# Reading an antibody interface on a DUF982 domain

A proline flanked by two serines sits at the heart of this site. Its ring offers a nonpolar surface, while the serines on either side can form hydrogen bonds, so a binder has to satisfy both characters within a few residues. The target is a DUF982 domain-containing protein from unclassified Tianweitania, and the binder is an antibody Fv, with one heavy-chain and one light-chain variable domain.

Every structure and every outcome below is a computer prediction, taken from a model's own scoring of the interface; nothing was measured.

Target sequence: MITTDAFYIPVPLPTGPDTKRDIRTLSEMHEFLSGWPCVRVSPSYEAARRTCSAARAGRLSVEQARRALLTFAQSADFLGYKHPAMPRTGQQ

Starting antibody: VH: QVHLVQSGSELKKPGASVKVSCKASGYTPNVLNIKWVRQAPGQGLEWMGWIIVVIGAPAYAQGFTGRFVFSLDTSVDTAFLEISSLKTEDTGIYYCATLPADTGSGTVTWGSTRNVWGRGTLVTVSS VL: QSVLTQPPSASGTPGQSVNISCSGSSSNMVFRYIYWYQQLPGTAPKLLIYRDDERASGVPDRFSGSKSDTSASLAISGLRSEDEADYYCATRDFALDQILFGGGTKLTVL

The predicted pose of the binder on its target:
């Protein structure tokens, strides 16, 4: 579906030990954040989760959610844990 | 191309307030997620916290949840640090910093090697 | 109590090498990257080394970083008088979105 939930510029995030994936839509963002370990919740994570939910409901723009994901990624510094020191990429 | 321009030195008496500004120039996504770092005279760097632009809310480090207030005015791309009820131990240099994301060619490139710092604002609190 | 411990000072002579250590508990070091910052007198800090051993853009290759389970080291070879500065290691506390700095090491070039 070509939808209003698409990001203007994808956000590249790690999805496994040696792979990165562009997150391109609100749906992909929601899926990624839902898999994030709950023991690693931070202020930037909560901002990303809440803005994604609001954007999916039409209360915020897609671009606002994309910037929240970018903020979380920068704050989390996805290279700040060594391989495989990333939080377990599976469900917690 | 991103620069952070901080306001000039301040001389204050105990009990007063001060508001330090940090103006960003140059466009990149997330440039206004400004981090604040304190350095007392002859001391090391101390993380104070940051402001999360998308929700307009600060996140303060332990020890900075009282007299310290971060704020943002997006109409002029400026972040502020306000310190109330100043004490002599608040004397020091206050730095703002950011990590801009590069969006050239329609992709995001993580610029973890491109921290941008302001030159610092000296706040002196003395009787 | 600081998560990262650095010696308060270090010294060397021009042309020689110096190492600045940064130690922490195994739980803080094994799964986290260490970053190094240089602060020249009267200036803002500058990132030198990110993710344990990668030089930031424009940093000469005489600066290098390394890390083990409980410590990290910044090595400066071919020491020059302009290397006289304060050096900080740092890591990240993800739970609070915080950067945790070491206490800093004042390097004197004699």
């Amino acid at each position: 579906m070509i939808t209003t939930d698409a990001f203007y510029i994808p956000v590249p995030l790690p999805t496994g030990p040696d792979t990165k994936r562009d997150i391109r839509t609100l749906s992909e963002m929601h899926e990624f954040l839902s898999g994030w370990p709950c023991v690693r919740v931070s202020p930037s994570y909560e901002a990303a989760r809440r803005t994604c939910s609001a954007a999916r409901a039409g209360r915020l723009s897609v671009e606002q959610a994309r910037r929240a994901l970018l903020t979380f990624a920068q704050s989390a510094d996805f290279l700040g844990y060594k391989h495989p020191a990333m939080p377990r990429t599976g469900q917690q | 191309q991103v620069h952070l321009v901080q306001s000039g030195s301040e001389l204050k008496k105990p009990g007063a307030s001060v508001k330090v500004s940090c103006k960003a120039s140059g466009y990149t996504p997330n440039v206004l997620n400004i981090k604040w770092v304190r350095q007392a005279p002859g001391q090391g760097l101390e993380w104070m916290g940051w402001i999360i632009v998308v929700i307009g809310a600060p996140a303060y480090a332990q020890g900075f949840t009282g007299r310290f207030v971060f704020s943002l005015d997006t109409s002029v791309d400026t972040a502020f640090l306000e310190i109330s009820s100043l004490k002599t131990e608040d004397t020091g240099i206050y730095y703002c910093a950011t990590l801009p994301a590069d969006t050239g060619s329609g992709t995001v490139t993580w610029g973890s090697t491109r921290n941008v710092w302001g030159r610092g604002t000296l706040v002196t609190v003395s009787s | 109590q600081s998560v990262l411990t650095q010696p308060p000072s270090a010294s060397g002579t021009p042309g020689q090498s110096v190492n600045i250590s940064c130690s922490g508990s195994s739980s803080n070091m094994v799964f986290r990257y260490i970053y190094w910052y240089q602060q020249l007198p009267g200036t803002a800090p500058k990132l030198l080394i990110y993710r344990d051993d990668e030089r930031a853009s424009g940093v000469p290759d005489r600066f290098s970083g390394s890390k083990s389970d409980t410590s990290a080291s910044l090595a400066i070879s071919g020491l020059r008088s302009e290397d006289e500065a304060d050096y900080y290691c740092a890591t990240r506390d993800f739970a609070l979105d915080q950067i945790l700095f070491g206490g800093g090491t004042k390097l004197t070039v004699l």

Numbering runs sequentially along each chain as shown. The proline is target P43, between S42 and S44. In the starting model, heavy-chain I52 and A59 and light-chain D97 all lie against it. Heavy-chain W50, V54 and I55 extend the contact along the target's helices, and heavy-chain W110 reaches P12, L70, A73 and Q74. Light-chain Y35 hydrogen-bonds to target D77. Each variant below is compared with the parent, the best design so far.

## Light-chain CDR-L3 beside S42, P43 and S44

The first variant carried two light-chain swaps, F94E/D97S, and was predicted to bind much worse than the parent, which was kept. In the parent, F94 lay against target A76, while D97 hydrogen-bonded to S42, S44 and S75 and touched P43. The model found no placement for the variant that it trusted, so there are no new contacts to read. A likely reason is that serine, shorter and uncharged, could not replace D97's hydrogen bonds, though the two swaps cannot be separated.

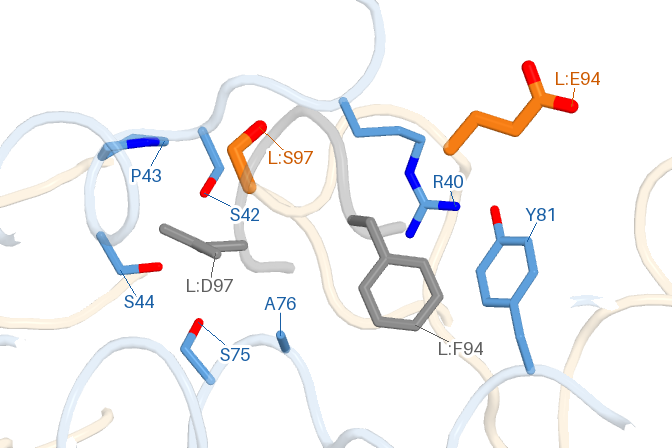
Light-chain F94E and D97S laid onto the parent's pose, with old side chains in gray, new ones in orange and target residues, including S42, P43, S44, S75 and A76, in blue. In every panel, a dashed line is a polar contact in that particular model; the discussion ignores those that don't recur across predictions.

## Heavy-chain I52 and light-chain Y35

The next variant paired heavy-chain I52L with light-chain Y35L. It too was predicted to bind much worse, and the parent stayed. I52 had rested on target P43, S44 and T71, and Y35 had hydrogen-bonded to D77. Again the model gave no trustworthy placement. Leucine has no polar group with which to replace tyrosine's hydrogen bond, which may account for part of the loss; how much came from the subtler change at I52 is unknown.

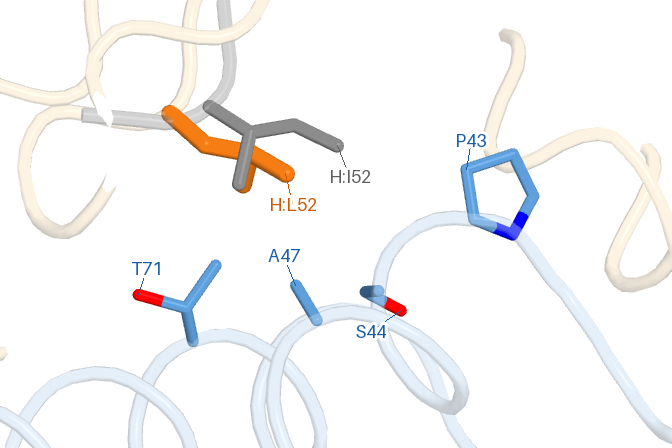
Heavy-chain I52L beside target P43, S44, A47 and T71.

## Light-chain F94, L96 and the neighboring heavy-chain loop

Light-chain F94G was tried alone, and the variant was predicted to bind worse, so it was not carried forward. The phenylalanine had lain against target A76; the glycine made only slight contact with S42, and the whole pose moved. Glycine has no side chain to fill the space of an aromatic ring, a plausible cause of the loss.

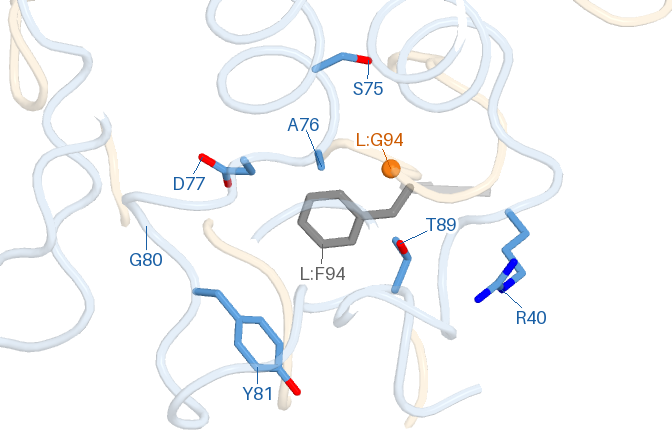
Light-chain F94G near target S75, A76, D77 and Y81.

Heavy-chain P29L and light-chain L96I were then combined. This variant was also predicted to bind worse, leaving the parent in place. P29 had made slight contact with target R67, and L29 made no steady contact at all; at position 96, both leucine and isoleucine only grazed P43. The pose shifted, and new contacts even appeared, with heavy-chain V31 on R67 and light-chain R51 in a salt bridge with D77. The contacts therefore do not explain the result.

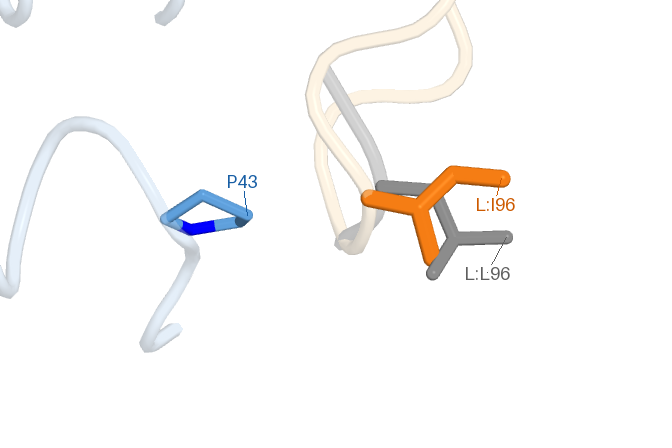
Light-chain L96I beside target P43.

## Heavy-chain position 57 and target R50

Heavy-chain A57E, a single swap in CDR-H2, was predicted to bind better and became the new parent. A57 had no steady contact with the target. E57 formed a salt bridge with target R50, and light-chain F94 also came to rest on S75. The simplest inference is charge: a negative side chain now faced a positive one that the alanine had left unanswered.

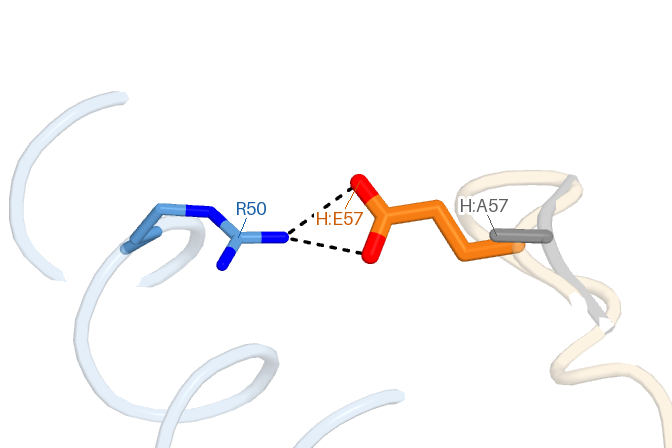
Heavy-chain A57E and target R50.

## The light-chain loops between P43 and D77

Four light-chain swaps, R51M/F94Y/L96R/D97Y, were made together on the A57E parent. The variant was predicted to bind worse and was set aside. M51 moved from D77 to G80, Y94 kept only light contact with R40 and A76, and R96 lost the slight touch on P43. Y97 still lay against S42 and P43, but D97's hydrogen bonds to S44 and S75 were gone. That loss is a reasonable suspect, since tyrosine is bulkier and lacks aspartate's charge, but no swap was isolated.

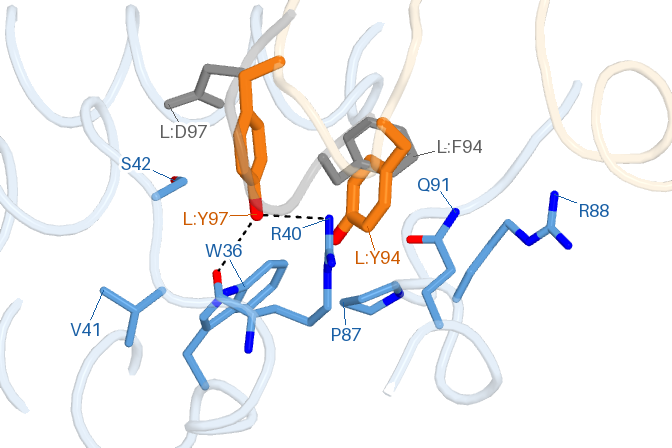
Light-chain F94Y and D97Y near target R40, V41, S42 and P87.

Two swaps in CDR-L1 followed: light-chain F31R/Y33R. The pair was predicted to bind better, and both arginines were carried forward. Neither F31 nor Y33 had held steady contact in the parent. R31 still had none, whereas R33 formed a salt bridge with target D77 and hydrogen-bonded to its backbone. Light-chain R92 gave up its hydrogen bond to the backbone of S75. Opposite charges at R33 and D77 offer a likely reason, though the pair was not separated here.

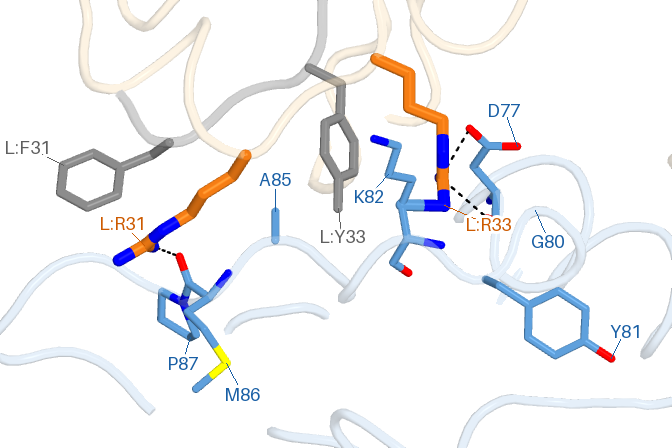
Light-chain F31R and Y33R near target D77, Y81, K82 and A85.

## Target R66 and R67, and the S42 edge

The following variant changed both chains: heavy-chain P29E/T103E with light-chain F94P/A95N. It was predicted to bind better, and all four swaps joined the parent. E29 kept the backbone hydrogen bond to target R67 that P29 had made. T103 had only brushed I9; E103 lay against I9 and formed a salt bridge with R66. In the light chain, P94 gave up F94's contacts with A76 and D77 for a slight touch on S42, while N95 gained a backbone-to-backbone hydrogen bond with S42. The new charge pairing at R66 may have helped, but the credit belongs to the group.

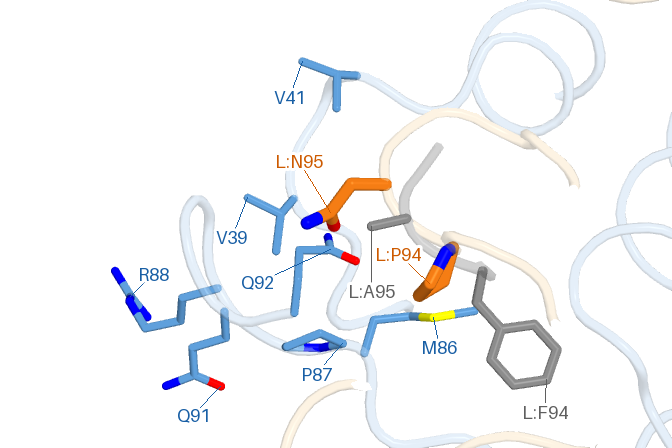
Light-chain F94P and A95N near target V39, V41, M86 and P87.

## Heavy-chain L99 and I52 against the helices

With heavy-chain L99K, the variant was predicted to bind about as well as the parent, which was retained. L99 and K99 made the same contacts: a hydrogen bond from the binder's backbone to target Q74, and packing against that residue. Because the hydrogen bond comes from the backbone, it probably depends little on which side chain is present.

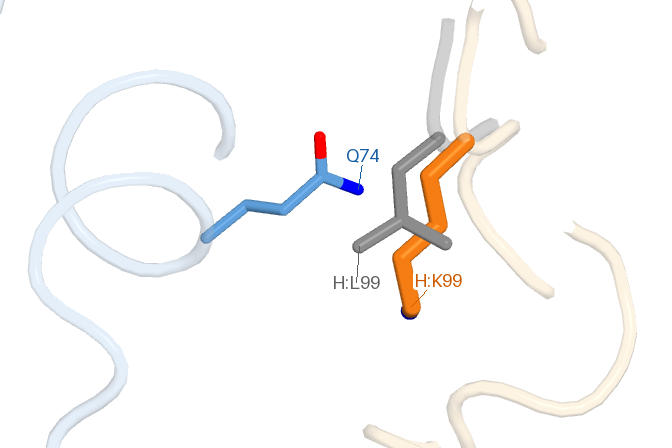
Heavy-chain L99K beside target Q74.

Heavy-chain I52W/G106P and light-chain N28G/R32H were tested as a group. The prediction was much worse binding, and none was kept. W52 still covered P43, S44 and T71 and added A47, but the pose shifted. Heavy-chain V54 lost A68, E103 lost its packing on I9, and V108 lost P12. P106 dropped a slight touch on I9, and the light-chain positions had no steady contact before or after. Tryptophan's larger bulk may have forced the shift, though G106P could also have contributed.

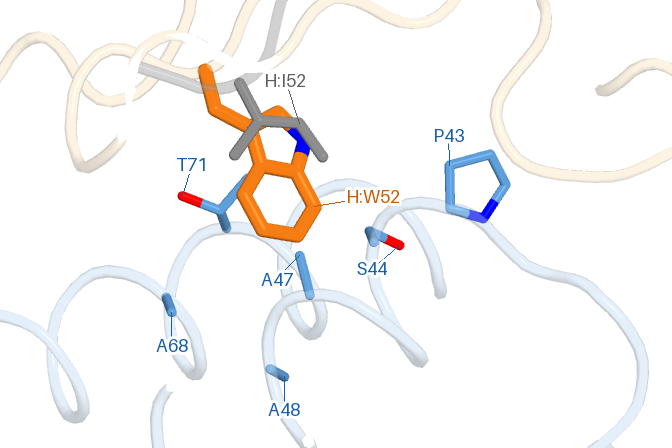
Heavy-chain I52W near target P43, S44, A47, A68 and T71.

## Light-chain R92 and R33 around Q74 and D77

Light-chain R92K left predicted binding about level with the parent, so the arginine stayed. R92 had only skimmed S75 and D77; K92 hydrogen-bonded to the backbone of target Q74, and heavy-chain L32 settled on T71. Both side chains are long and positively charged, which may be why the exchange mattered so little.

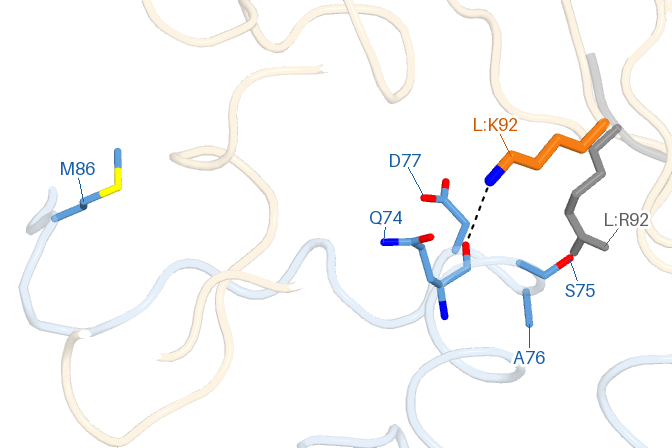
Light-chain R92K near target Q74, S75, A76 and D77.

Heavy-chain S112R was then joined to light-chain R33Y, which restored the starting residue at position 33. Predicted binding was about equal to the parent's, and neither swap was adopted. Position 112 had no steady target contact with either residue. R33 had lain against D77, while Y33 lay against K82. Tyrosine can make nonpolar contacts where arginine offers charge, so one kind of contact may have stood in for the other.

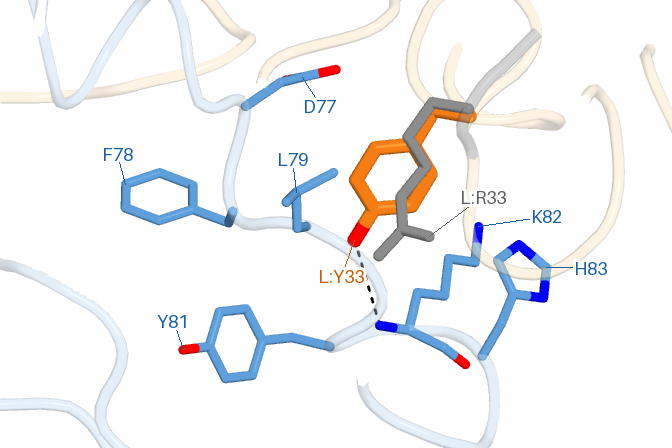
Light-chain R33Y near target D77, L79, Y81 and K82.

## Heavy-chain N33, and a wider set of contacts near Q74

Heavy-chain N33S, made alone, was predicted to bind about as well as the parent, and N33 was kept. The asparagine had hydrogen-bonded to target Q74, which the shorter serine only grazed. Meanwhile, heavy-chain W110 gained packing on P12 and L79. Those new contacts may have offset the lost hydrogen bond.

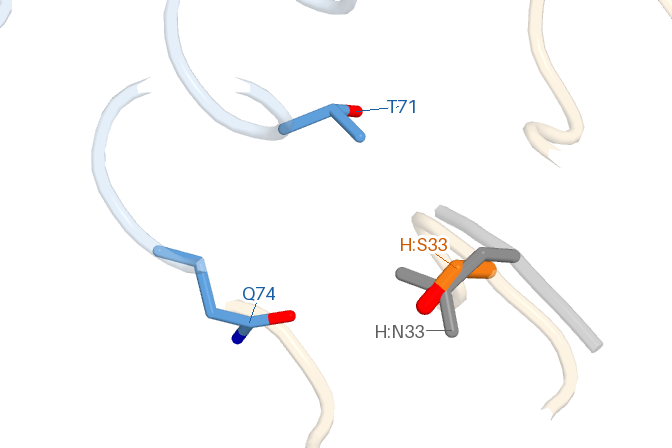
Heavy-chain N33S near target T71 and Q74.

Heavy-chain L99Q was combined with light-chain R33Y/R92V/L96T. Despite four swaps, the variant was predicted to bind about the same, and the parent stood. Q99 kept the backbone hydrogen bond to Q74 and added F78. Y33 traded D77 for F78, L79, G80 and K82, V92 rested on F78, and T96 made slight contact with S42 and P43. Heavy-chain W110 and light-chain P94 also gained contacts, on D77 and L79. More nonpolar contact may have balanced the loss of two positive charges.

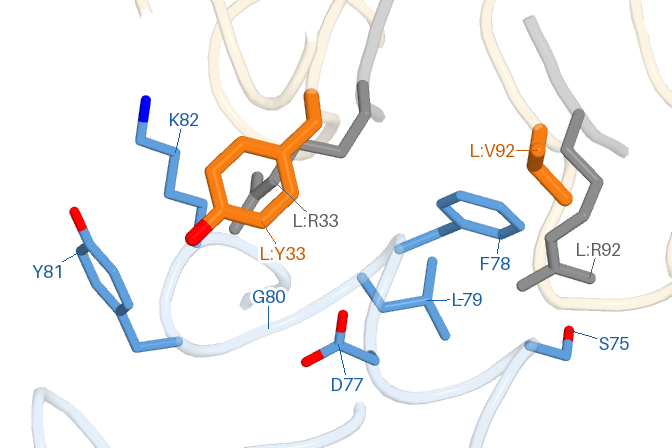
Light-chain R33Y and R92V near target D77, F78, L79 and K82.

## The I9 loop and light-chain positions 51 and 96

Heavy-chain G106L/T107V and light-chain R51K/L96N made up the next variant, which was predicted to bind worse and was not kept. L106 packed against target I9, which G106 had only skimmed, while V107 lost its slight touch there. K51 and N96 made light contacts, much as R51 and L96 had. Heavy-chain L32 gained R67 as V54 lost it. These small exchanges do not clearly explain the result.

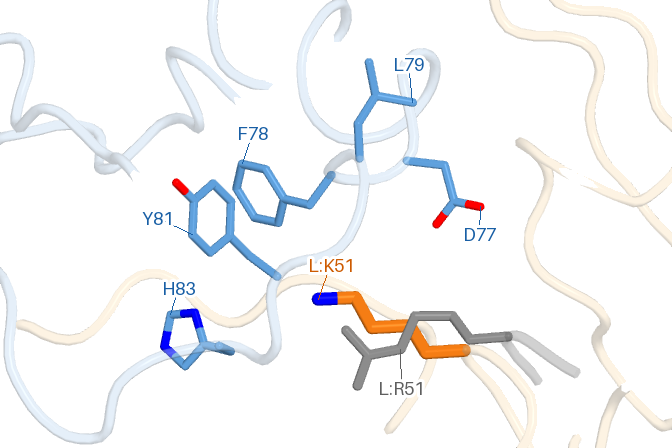
Light-chain R51K near target D77, L79 and Y81.

Heavy-chain S112R and light-chain L96T were paired next. Predicted binding was about the same as the parent's, and the parent was unchanged. Position 112 again had no steady contact, and T96, like L96, only grazed its surroundings, touching S42 and P43 where leucine had touched V41 and P43. Side chains with so little contact probably have little to lose.

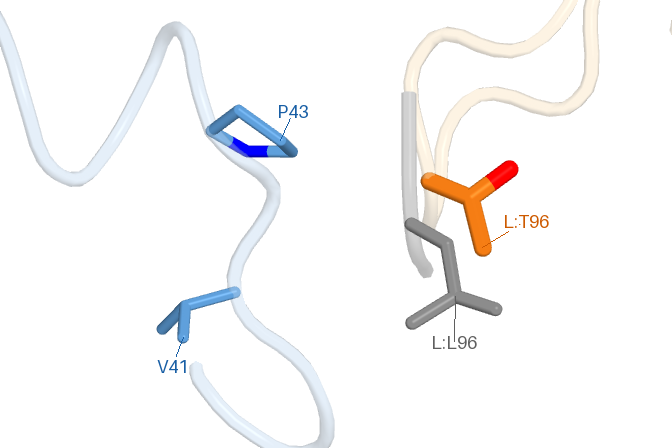
Light-chain L96T near target V41 and P43.

## The design that emerged

The best design overall was the variant that added heavy-chain P29E/T103E and light-chain F94P/A95N to the earlier A57E and F31R/Y33R. It was predicted to bind much better than the starting antibody.

Final antibody: VH: QVHLVQSGSELKKPGASVKVSCKASGYTENVLNIKWVRQAPGQGLEWMGWIIVVIGEPAYAQGFTGRFVFSLDTSVDTAFLEISSLKTEDTGIYYCATLPADEGSGTVTWGSTRNVWGRGTLVTVSS VL: QSVLTQPPSASGTPGQSVNISCSGSSSNMVRRRIYWYQQLPGTAPKLLIYRDDERASGVPDRFSGSKSDTSASLAISGLRSEDEADYYCATRDPNLDQILFGGGTKLTVL

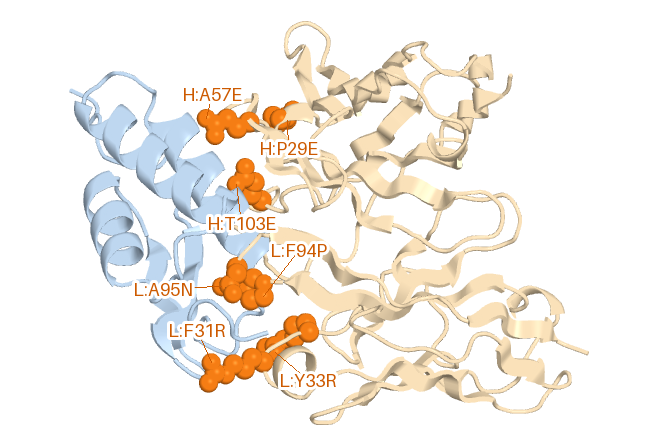
The whole complex, with the target in pale blue, the binder in pale orange and the side chains that differ from the start as orange spheres.

## What this target wants from a binder

The predictions favor a snug, nonpolar heavy-chain CDR-H2 over P43, S44 and T71. Isoleucine at position 52 fits that role; leucine and tryptophan both appeared in much worse variants, though always with other swaps. W50, V54, I55, V108 and W110 supply further nonpolar contact, but were never changed themselves.

Acidic side chains suit the heavy chain where it meets the target's arginines. The clearest case is E57 opposite R50, which improved the prediction alone. E103 opposite R66 follows the same logic, but arrived with three other swaps.

On the light chain, the predictions favor keeping D97 for its hydrogen bonds around S42, S44 and S75, and Y35 for its bond to D77. Both D97 replacements and the one Y35 replacement came in worse groups, so the evidence is suggestive. Position 33 is less strict: arginine came in with a gain, yet tyrosine did about as well in two later combinations. R31 may therefore have mattered more than its contacts first suggested, and in the final model it hydrogen-bonds to the backbone of A85.

Position 94 depends on its setting. Glycine alone was worse than phenylalanine, but proline was accepted alongside N95. Heavy-chain L99 and N33 and light-chain R92 tolerated single swaps, so they offer room for change. The predictions advise against emptying position 94 without compensation, giving up D97's hydrogen bonds, or enlarging I52. Heavy-chain G106 also merits caution, since both of its replacements appeared in worse groups, without proof that they were the cause.